# Mutating a minibinder against a nucleotidyltransferase domain

A tyrosine, with its broad ring and polar tip, stands out among the aliphatic and acidic side chains of this binding site. It belongs to the target, a bacterial polymerase beta nucleotidyltransferase domain-containing protein.

Target sequence: MKFDKAVLFGSYVAGRPEEYSDIDIGLFMDRLDDNVDYLKLMSSLYHVAMEIDVLIEPHLFIREEDKSGFGEEIEKKGVVIEENR

The 67-residue binder meets the site with two helices.

Starting sequence: SRRRRRLLAKLRAAAAELREAAEEYVEAGGPENPEAEERLVRAGLDFLDQYLEVVPEEIEEEEEEQQ

Co-folded model of the target and the binder:
Amino acid sequence: MKFDKAVLFGSYVAGRPEEYSDIDIGLFMDRLDDNVDYLKLMSSLYHVAMEIDVLIEPHLFIREEDKSGFGEEIEKKGVVIEENR
Amino acid sequence: SRRRRRLLAKLRAAAAELREAAEEYVEAGGPENPEAEERLVRAGLDFLDQYLEVVPEEIEEEEEEQQ
Repeated sequence: MKFDKAVLFGSYVAGRPEEYSDIDIGLFMDRLDDNVDYLKLMSSLYHVAMEIDVLIEPHLFIREEDKSGFGEEIEKKGVVIEENR
Repeated sequence: SRRRRRLLAKLRAAAAELREAAEEYVEAGGPENPEAEERLVRAGLDFLDQYLEVVPEEIEEEEEEQQ
């Protein structure tokens, strides 16, 4: 599985400190390989996060499928923790 | 499995460190404190590296159970 960028976002990063309950992690790629099952990948990401801490919330952003621009906004505003894998 | 439990224990510790770094980031005024941001980035990267090590192993275990 290959992501080219990872960012932190959510209430901690947006400067709205009313609740520090969730840490949102965005994982970015341009497109999903035809051999990769999106739902299976997301299920595994959530399952592992749930086993360690419900505070951690993974998000998979596929740029070719970002019709609303939400992923683009998160990529611009998030705290980048890894880039150019 | 014992290996998976060990990896999850390390991942939980990394998650706790990430939460602490995030709390300090907010208390320091967010991006106004570059030292707090650097610690957040390092804790995030450390967590992510371990997280992405476990996720592929989870997929493999599911495939083996479906025989």

Every structure and outcome here is a computer prediction, with no laboratory measurement behind it. Mutations are always in the binder, and each mutant is built from and compared with the baseline, the best design so far.

## A22P+V26M+E62H

Problem: In helix 1, A22 and V26 rest against target Y12, and V26 also meets target P17. E62, in helix 2, grazes target K40 and S44. How would you describe the impact of A22P+V26M+E62H?

Solution: Negative, by prediction, so the baseline stays. P22 adds target I23 and M26 adds target G15, but proline lacks the backbone hydrogen a helix needs, which may outweigh those gains.

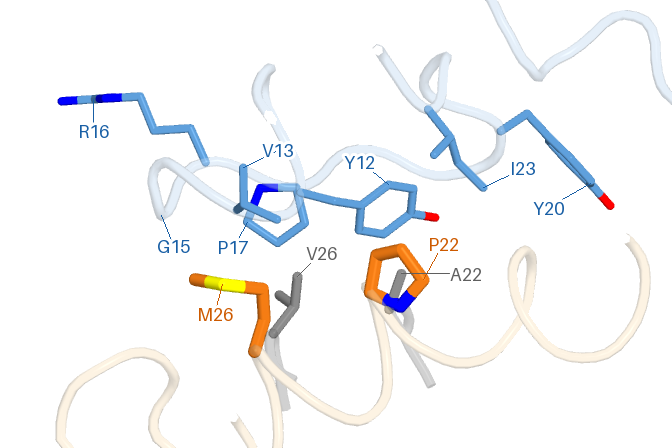
V26M and A22P near target Y12, G15, P17 and I23, with old side chains gray, new ones orange and target residues blue. Each close-up shows one of several predicted models, with close polar atoms joined by dashes; a bond that most other predictions lack is treated as absent in the text.

## R4Y+L8H+E37I

Problem: In helix 1, R4 forms a salt bridge with target E51, which binder L8 brushes. E37, in helix 2, skims target V79. What does R4Y+L8H+E37I do to the strength of the complex?

Solution: Nothing notable is predicted, and the baseline stands. Y4 loses the salt bridge, while H8 hydrogen-bonds to target E51, possibly compensating. I37 remains peripheral.

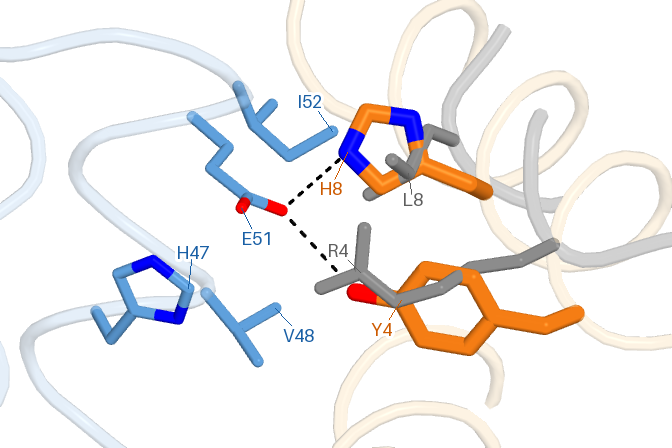
L8H and R4Y beside target V48, E51 and I52.

## A22L+E23R

Problem: Binder A22 lies against target Y12, which its neighbour E23 hardly reaches. Identify the impact of A22L+E23R on binding strength.

Solution: Computed strength is essentially unaffected, so neither mutation is kept. L22 adds target I23, and R23 hydrogen-bonds to the backbone of target E19. The contacts do not explain the lack of benefit.

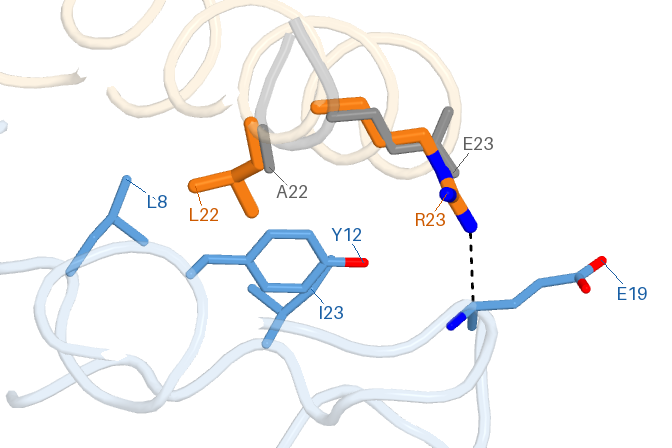
A22L and E23R with target Y12, E19 and I23.

## R4V+A22G+L40A

Problem: Binder R4 pairs with target E51, A22 meets target Y12, and L40 in helix 2 leans on target L8. Could you say whether R4V+A22G+L40A is favourable?

Solution: No, it is predicted to be strongly unfavourable and is dropped. All three shorter residues withdraw from their partners. Lost contact probably contributes, and flexible glycine may also loosen helix 1.

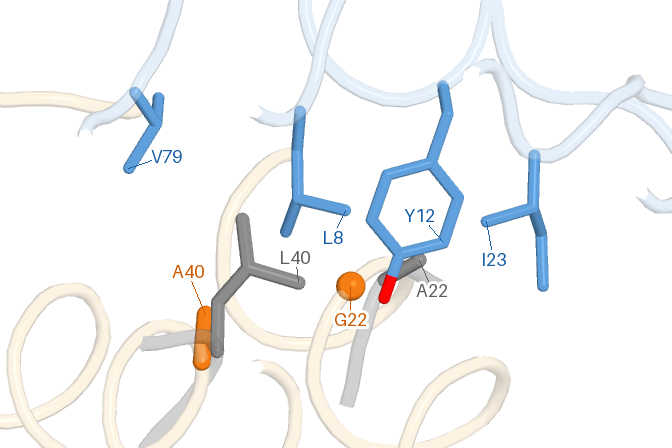
L40A and A22G with target L8 and Y12.

## L11R+L18Y

Problem: Along helix 1, L11 touches target I52 and L18 touches target I23. Characterise the binding outcome of L11R+L18Y.

Solution: Severely impaired binding is predicted, and the baseline holds. Both contacts persist, so they alone do not explain the drop. Plausibly, a charge and a bulky, polar-tipped ring suit these nonpolar isoleucines less well than leucines do.

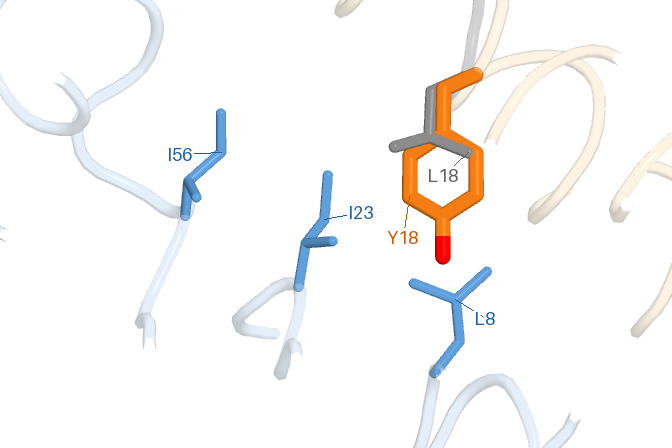
L18Y among target L8, I23 and I56.

## L8K+E37R+L40P

Problem: Binder L8 skims target V48, E51 and I52, E37 grazes target V79, and L40 rests on target L8. What is the likely impact of L8K+E37R+L40P?

Solution: Very negative in the prediction, so the mutant is discarded. K8 forms a salt bridge with target E51, but binder R4 and R12 lose their bonds to it. R37 stays marginal. P40 leaves the interface and may distort helix 2.

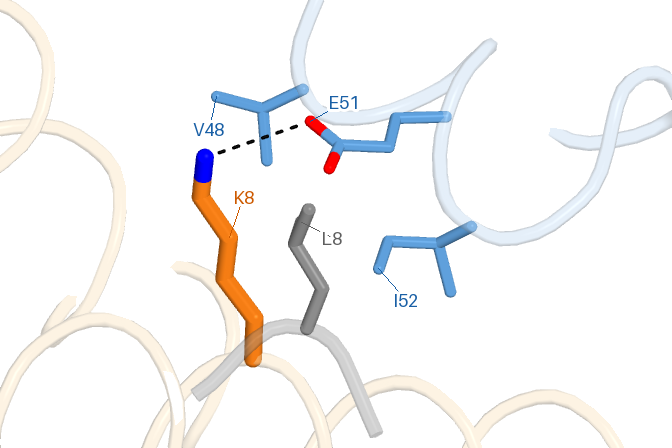
L8K beside target V48, E51 and I52.

## L11W+I59H

Problem: Binder L11 meets target I52, while I59, late in helix 2, meets target S44. What does L11W+I59H do to the complex?

Solution: It is predicted to weaken it, leaving the baseline in place. W11 spreads across target V48, A49 and I52, while H59 has no lasting contact. Either crowding by tryptophan or the loss at position 59 could be responsible.

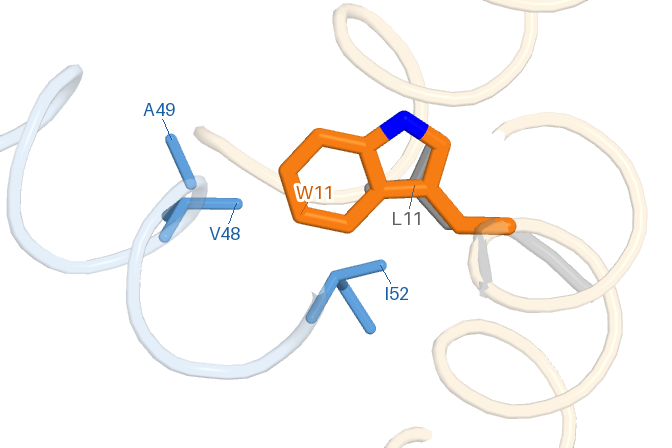
L11W with target V48, A49 and I52.

## L48A+V55L+E63I

Problem: In helix 2, L48 contacts target I81 and E82, V55 contacts target L45 and V48, and E63 pairs with the opposite charge of target K40. Identify the effect of L48A+V55L+E63I on binding strength.

Solution: Modelled strength falls sharply, and nothing is kept. L55 gains target M1, F3 and S44 but leaves target V48. A48 scarcely reaches its partners and I63 loses the salt bridge, losses that probably outweigh the gains.

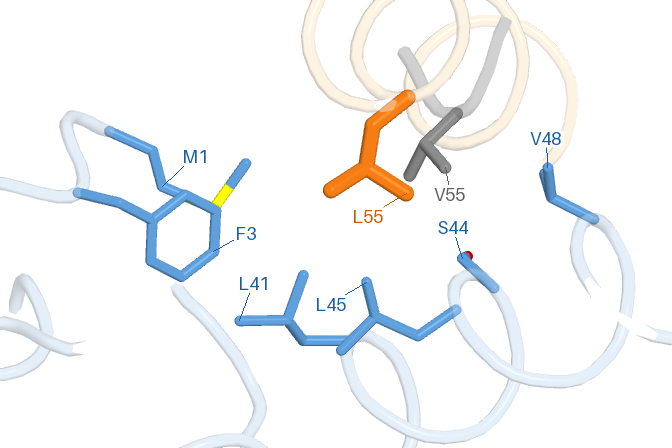
V55L among target M1, F3, S44, L45 and V48.

## R4Y+L48V+Y51F

Problem: Binder R4 pairs with target E51, and L48 meets target I81 and E82. Y51, in helix 2, nestles among target L45, V48, A49 and P58, hydrogen-bonding to that leucine's backbone. Is R4Y+L48V+Y51F favourable?

Solution: It is predicted to be neutral, so the baseline remains. Y4 gives up the salt bridge, V48 in the binder touches target A6 and I81, and F51 keeps most ring contacts without the hydrogen bond. Preserved nonpolar packing may be enough here.

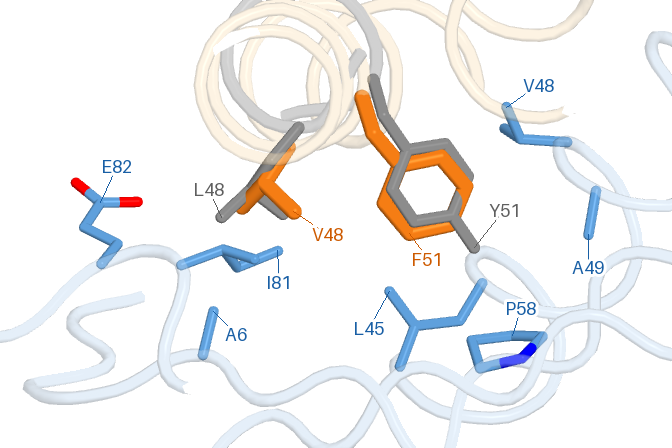
Y51F and L48V with target A6, L45, V48, P58 and I81.

## Y25F+L45K

Problem: Y25 in helix 1 brushes target Y12, V13 and V79, and binder L45 in helix 2 lies against target E82. Characterise the outcome of Y25F+L45K.

Solution: Predicted binding is about the same, and neither mutation is adopted. F25 stays peripheral. K45 only grazes target I81 and E82, forming no salt bridge, which may be why its charge brings no evident gain.

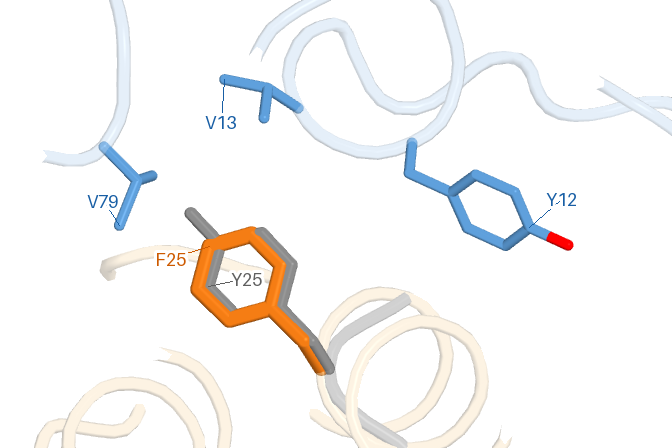
Y25F near target Y12, V13 and V79.

## L11A+L45R+E58F

Problem: Binder L11 touches target I52, and binder L45 touches target E82. E58, in helix 2, hydrogen-bonds to target H47 and meets target V48. How would you describe the impact of L11A+L45R+E58F?

Solution: Positive, by prediction, and this mutant becomes the baseline. R45 forms a salt bridge with target E82 and a hydrogen bond to the backbone of target I81. F58 covers target H47, V48 and E51, and A11 retains target I52, although binder R4 loses its salt bridge. Arginine's forked tip may reach what lysine does not, but no mutation can take sole credit.

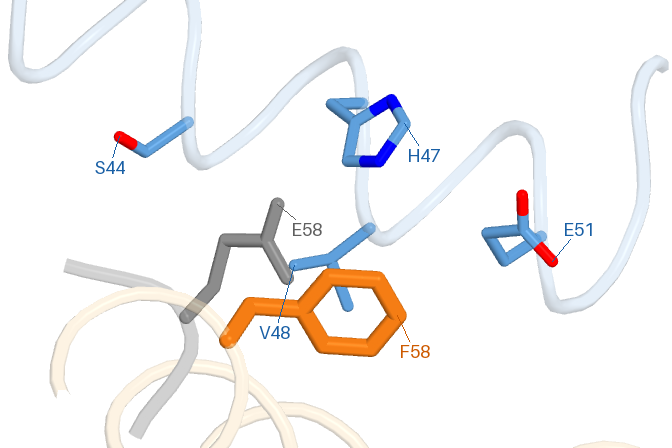
E58F with target S44, H47, V48 and E51.

## R4Y+D46R

Problem: In the new baseline, neither R4 nor D46, in helix 2, holds a steady target contact. What does R4Y+D46R do to the strength of the complex?

Solution: It is predicted to strengthen it, and both mutations join the baseline. Y4 lies against target E51 and hydrogen-bonds to it. Unlike in the earlier neutral mutants, tyrosine now sacrifices no salt bridge, which may explain the difference. R46 makes no lasting contact, though its charge could suit the acidic target.

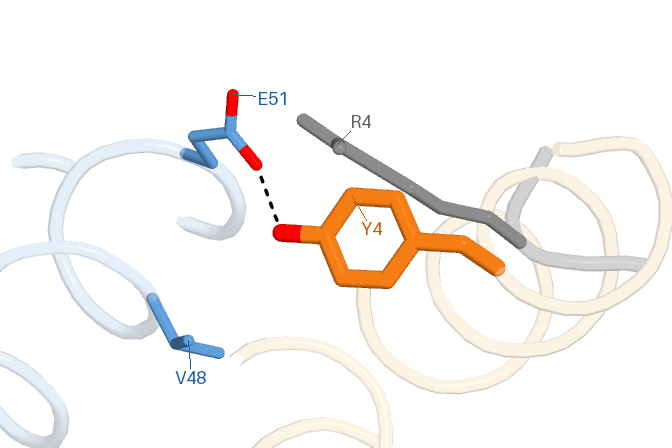
R4Y beside target V48 and E51.

## E23M+V55W

Problem: Binder E23 skims target Y12, while V55 sits among target M1, L45 and V48. Identify the impact of E23M+V55W on binding strength.

Solution: Computed strength decreases, so the baseline stays. M23 remains marginal. W55 adds target F3 and L41 and a hydrogen bond to target S44, but binder Y4 and R19 lose hydrogen bonds. The large ring may nudge the binder out of position.

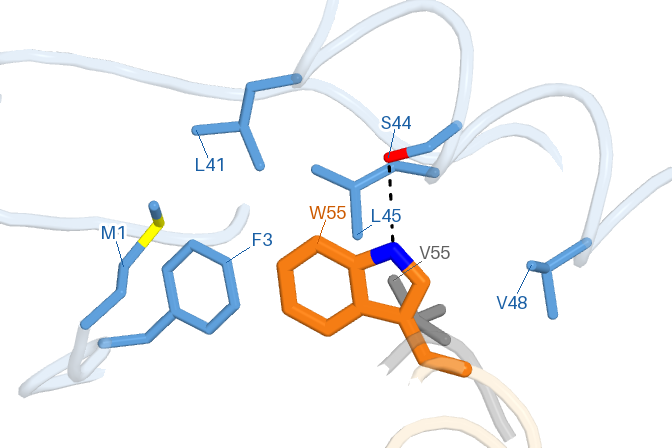
V55W among target F3, L41, S44, L45 and V48.

## R19V+Y51M+L52F

Problem: R19 in helix 1 hydrogen-bonds to target Y12, pairs with target D53 and touches target I23 and L55. Binder Y51 bonds to the backbone of target L45, and L52 meets target F3. Would R19V+Y51M+L52F be favourable?

Solution: No, the prediction is unfavourable, and the mutant is set aside. F52 adds target M1, L27 and L45, but V19 retains only target I23, and M51 only target L45 and I52. The extra packing probably cannot replace the lost polar bonds and tyrosine ring.

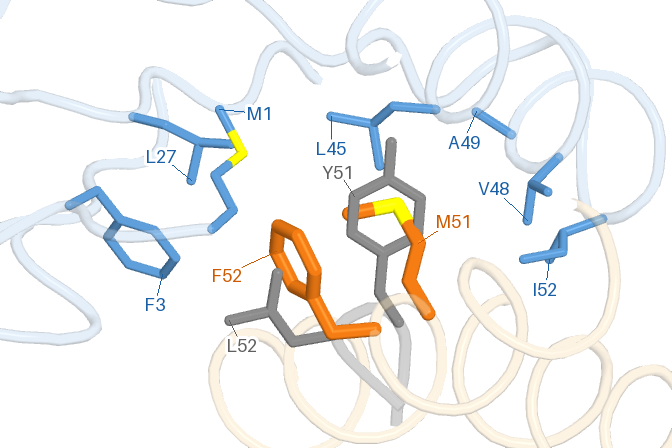
Y51M and L52F with target F3, L27, L45 and I52.

## A11D+F47L+I59E

Problem: Binder A11 meets target I52, and I59 meets target S44. F47, in helix 2, sits against target I25, I52 and I56. Characterise the binding outcome of A11D+F47L+I59E.

Solution: Predicted binding is greatly impaired, and the baseline stands. L47 only brushes target I25 and I56, E59 loses contact, and D11 puts a charge against target I52. An underfilled hydrophobic patch with an acid beside it is a plausible cause.

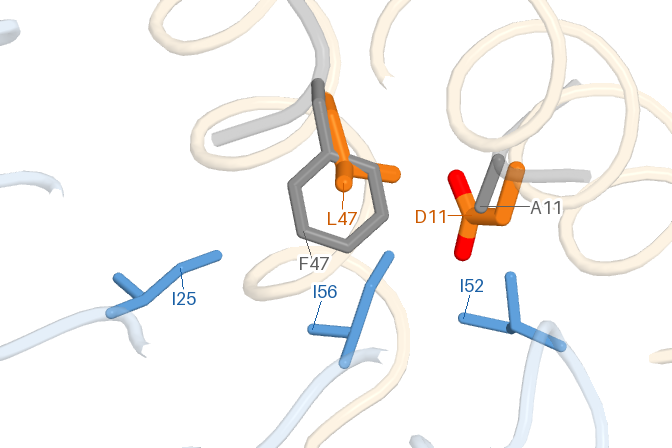
F47L and A11D with target I25, I52 and I56.

## L18Q+F47K+L48D

Problem: Binder L18 touches target I23, F47 covers the target's isoleucine cluster, and L48 meets target A6, I81 and E82. What impact would you expect from L18Q+F47K+L48D?

Solution: A strongly negative one is predicted, so nothing carries forward. The binder cannot be placed reliably, leaving its new contacts unknown. Burying polar and charged groups on this largely nonpolar surface is probably too costly.

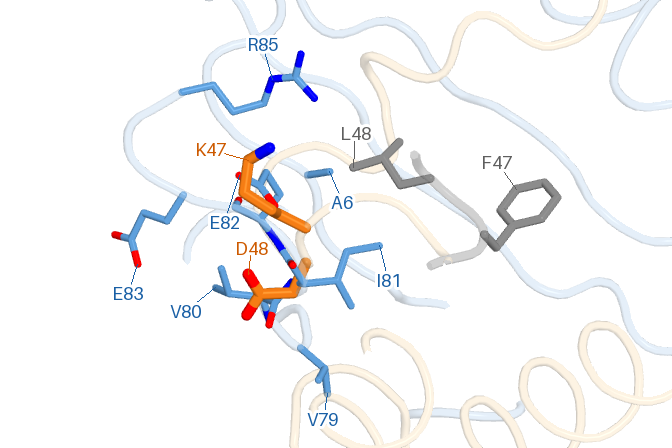
L48D and F47K laid onto the baseline's pose, near target A6, I81 and E82.

## G44M+Y51I+F58Y

Problem: In helix 2, G44 grazes target I81, Y51 hydrogen-bonds to the backbone of target L45, and F58 covers target S44, H47 and V48. What does G44M+Y51I+F58Y do to the complex?

Solution: It weakens the modelled complex and is not kept. M44 reaches target L8, I25 and I81, and Y58 keeps the same partners. I51 loses the hydrogen bond and target V48. Since the mutant containing Y51F is neutral, the missing ring may matter more than the bond, though crowding by M44 is also possible.

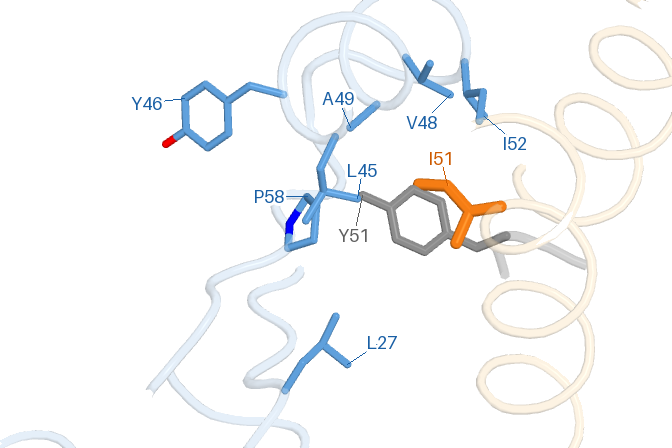
Y51I among target L45, V48, A49 and I52.

## The final design

The best design is R4Y+L11A+L45R+D46R+E58F. It is predicted to bind far better than the start, with a confidently modelled interface.

Final sequence: SRRYRRLLAKARAAAAELREAAEEYVEAGGPENPEAEERLVRAGRRFLDQYLEVVPEFIEEEEEEQQ

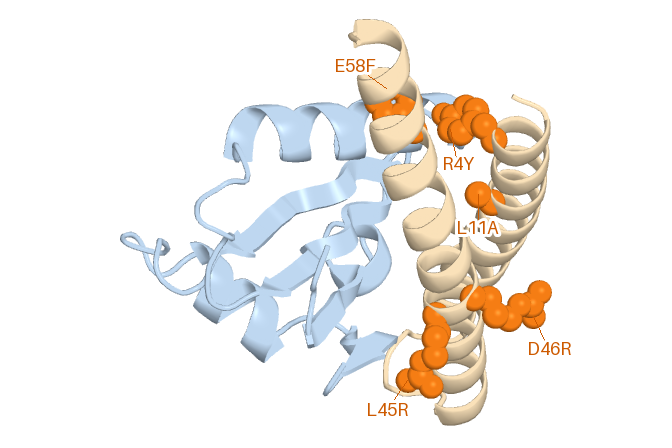
The final complex, with the target pale blue, the binder pale orange and side chains that differ from the start as orange spheres.

## What this target wants from a binder

The predictions favour a hydrophobic centre, with binder L18, L40 and F47 covering target L8 and the isoleucines. Binder position 48 accepts leucine or valine, and position 51 appears to prefer an aromatic ring. Alanine suffices at 11, while V55, F58 and I59 line the target helix carrying S44 and V48.

Around that centre, they favour polar partners for the target's acids: binder Y4 for target E51, R19 for target D53, and R45 for target E82.

They disfavour helix-breaking residues at binder positions 22 and 40, charges in the hydrophobic centre, alanine at 40 or 48, and extra bulk at 11 or 55. Because the mutations come in groups, these preferences are inferences. Added contacts alone are a poor guide, since several mutants gain them and still lose predicted strength.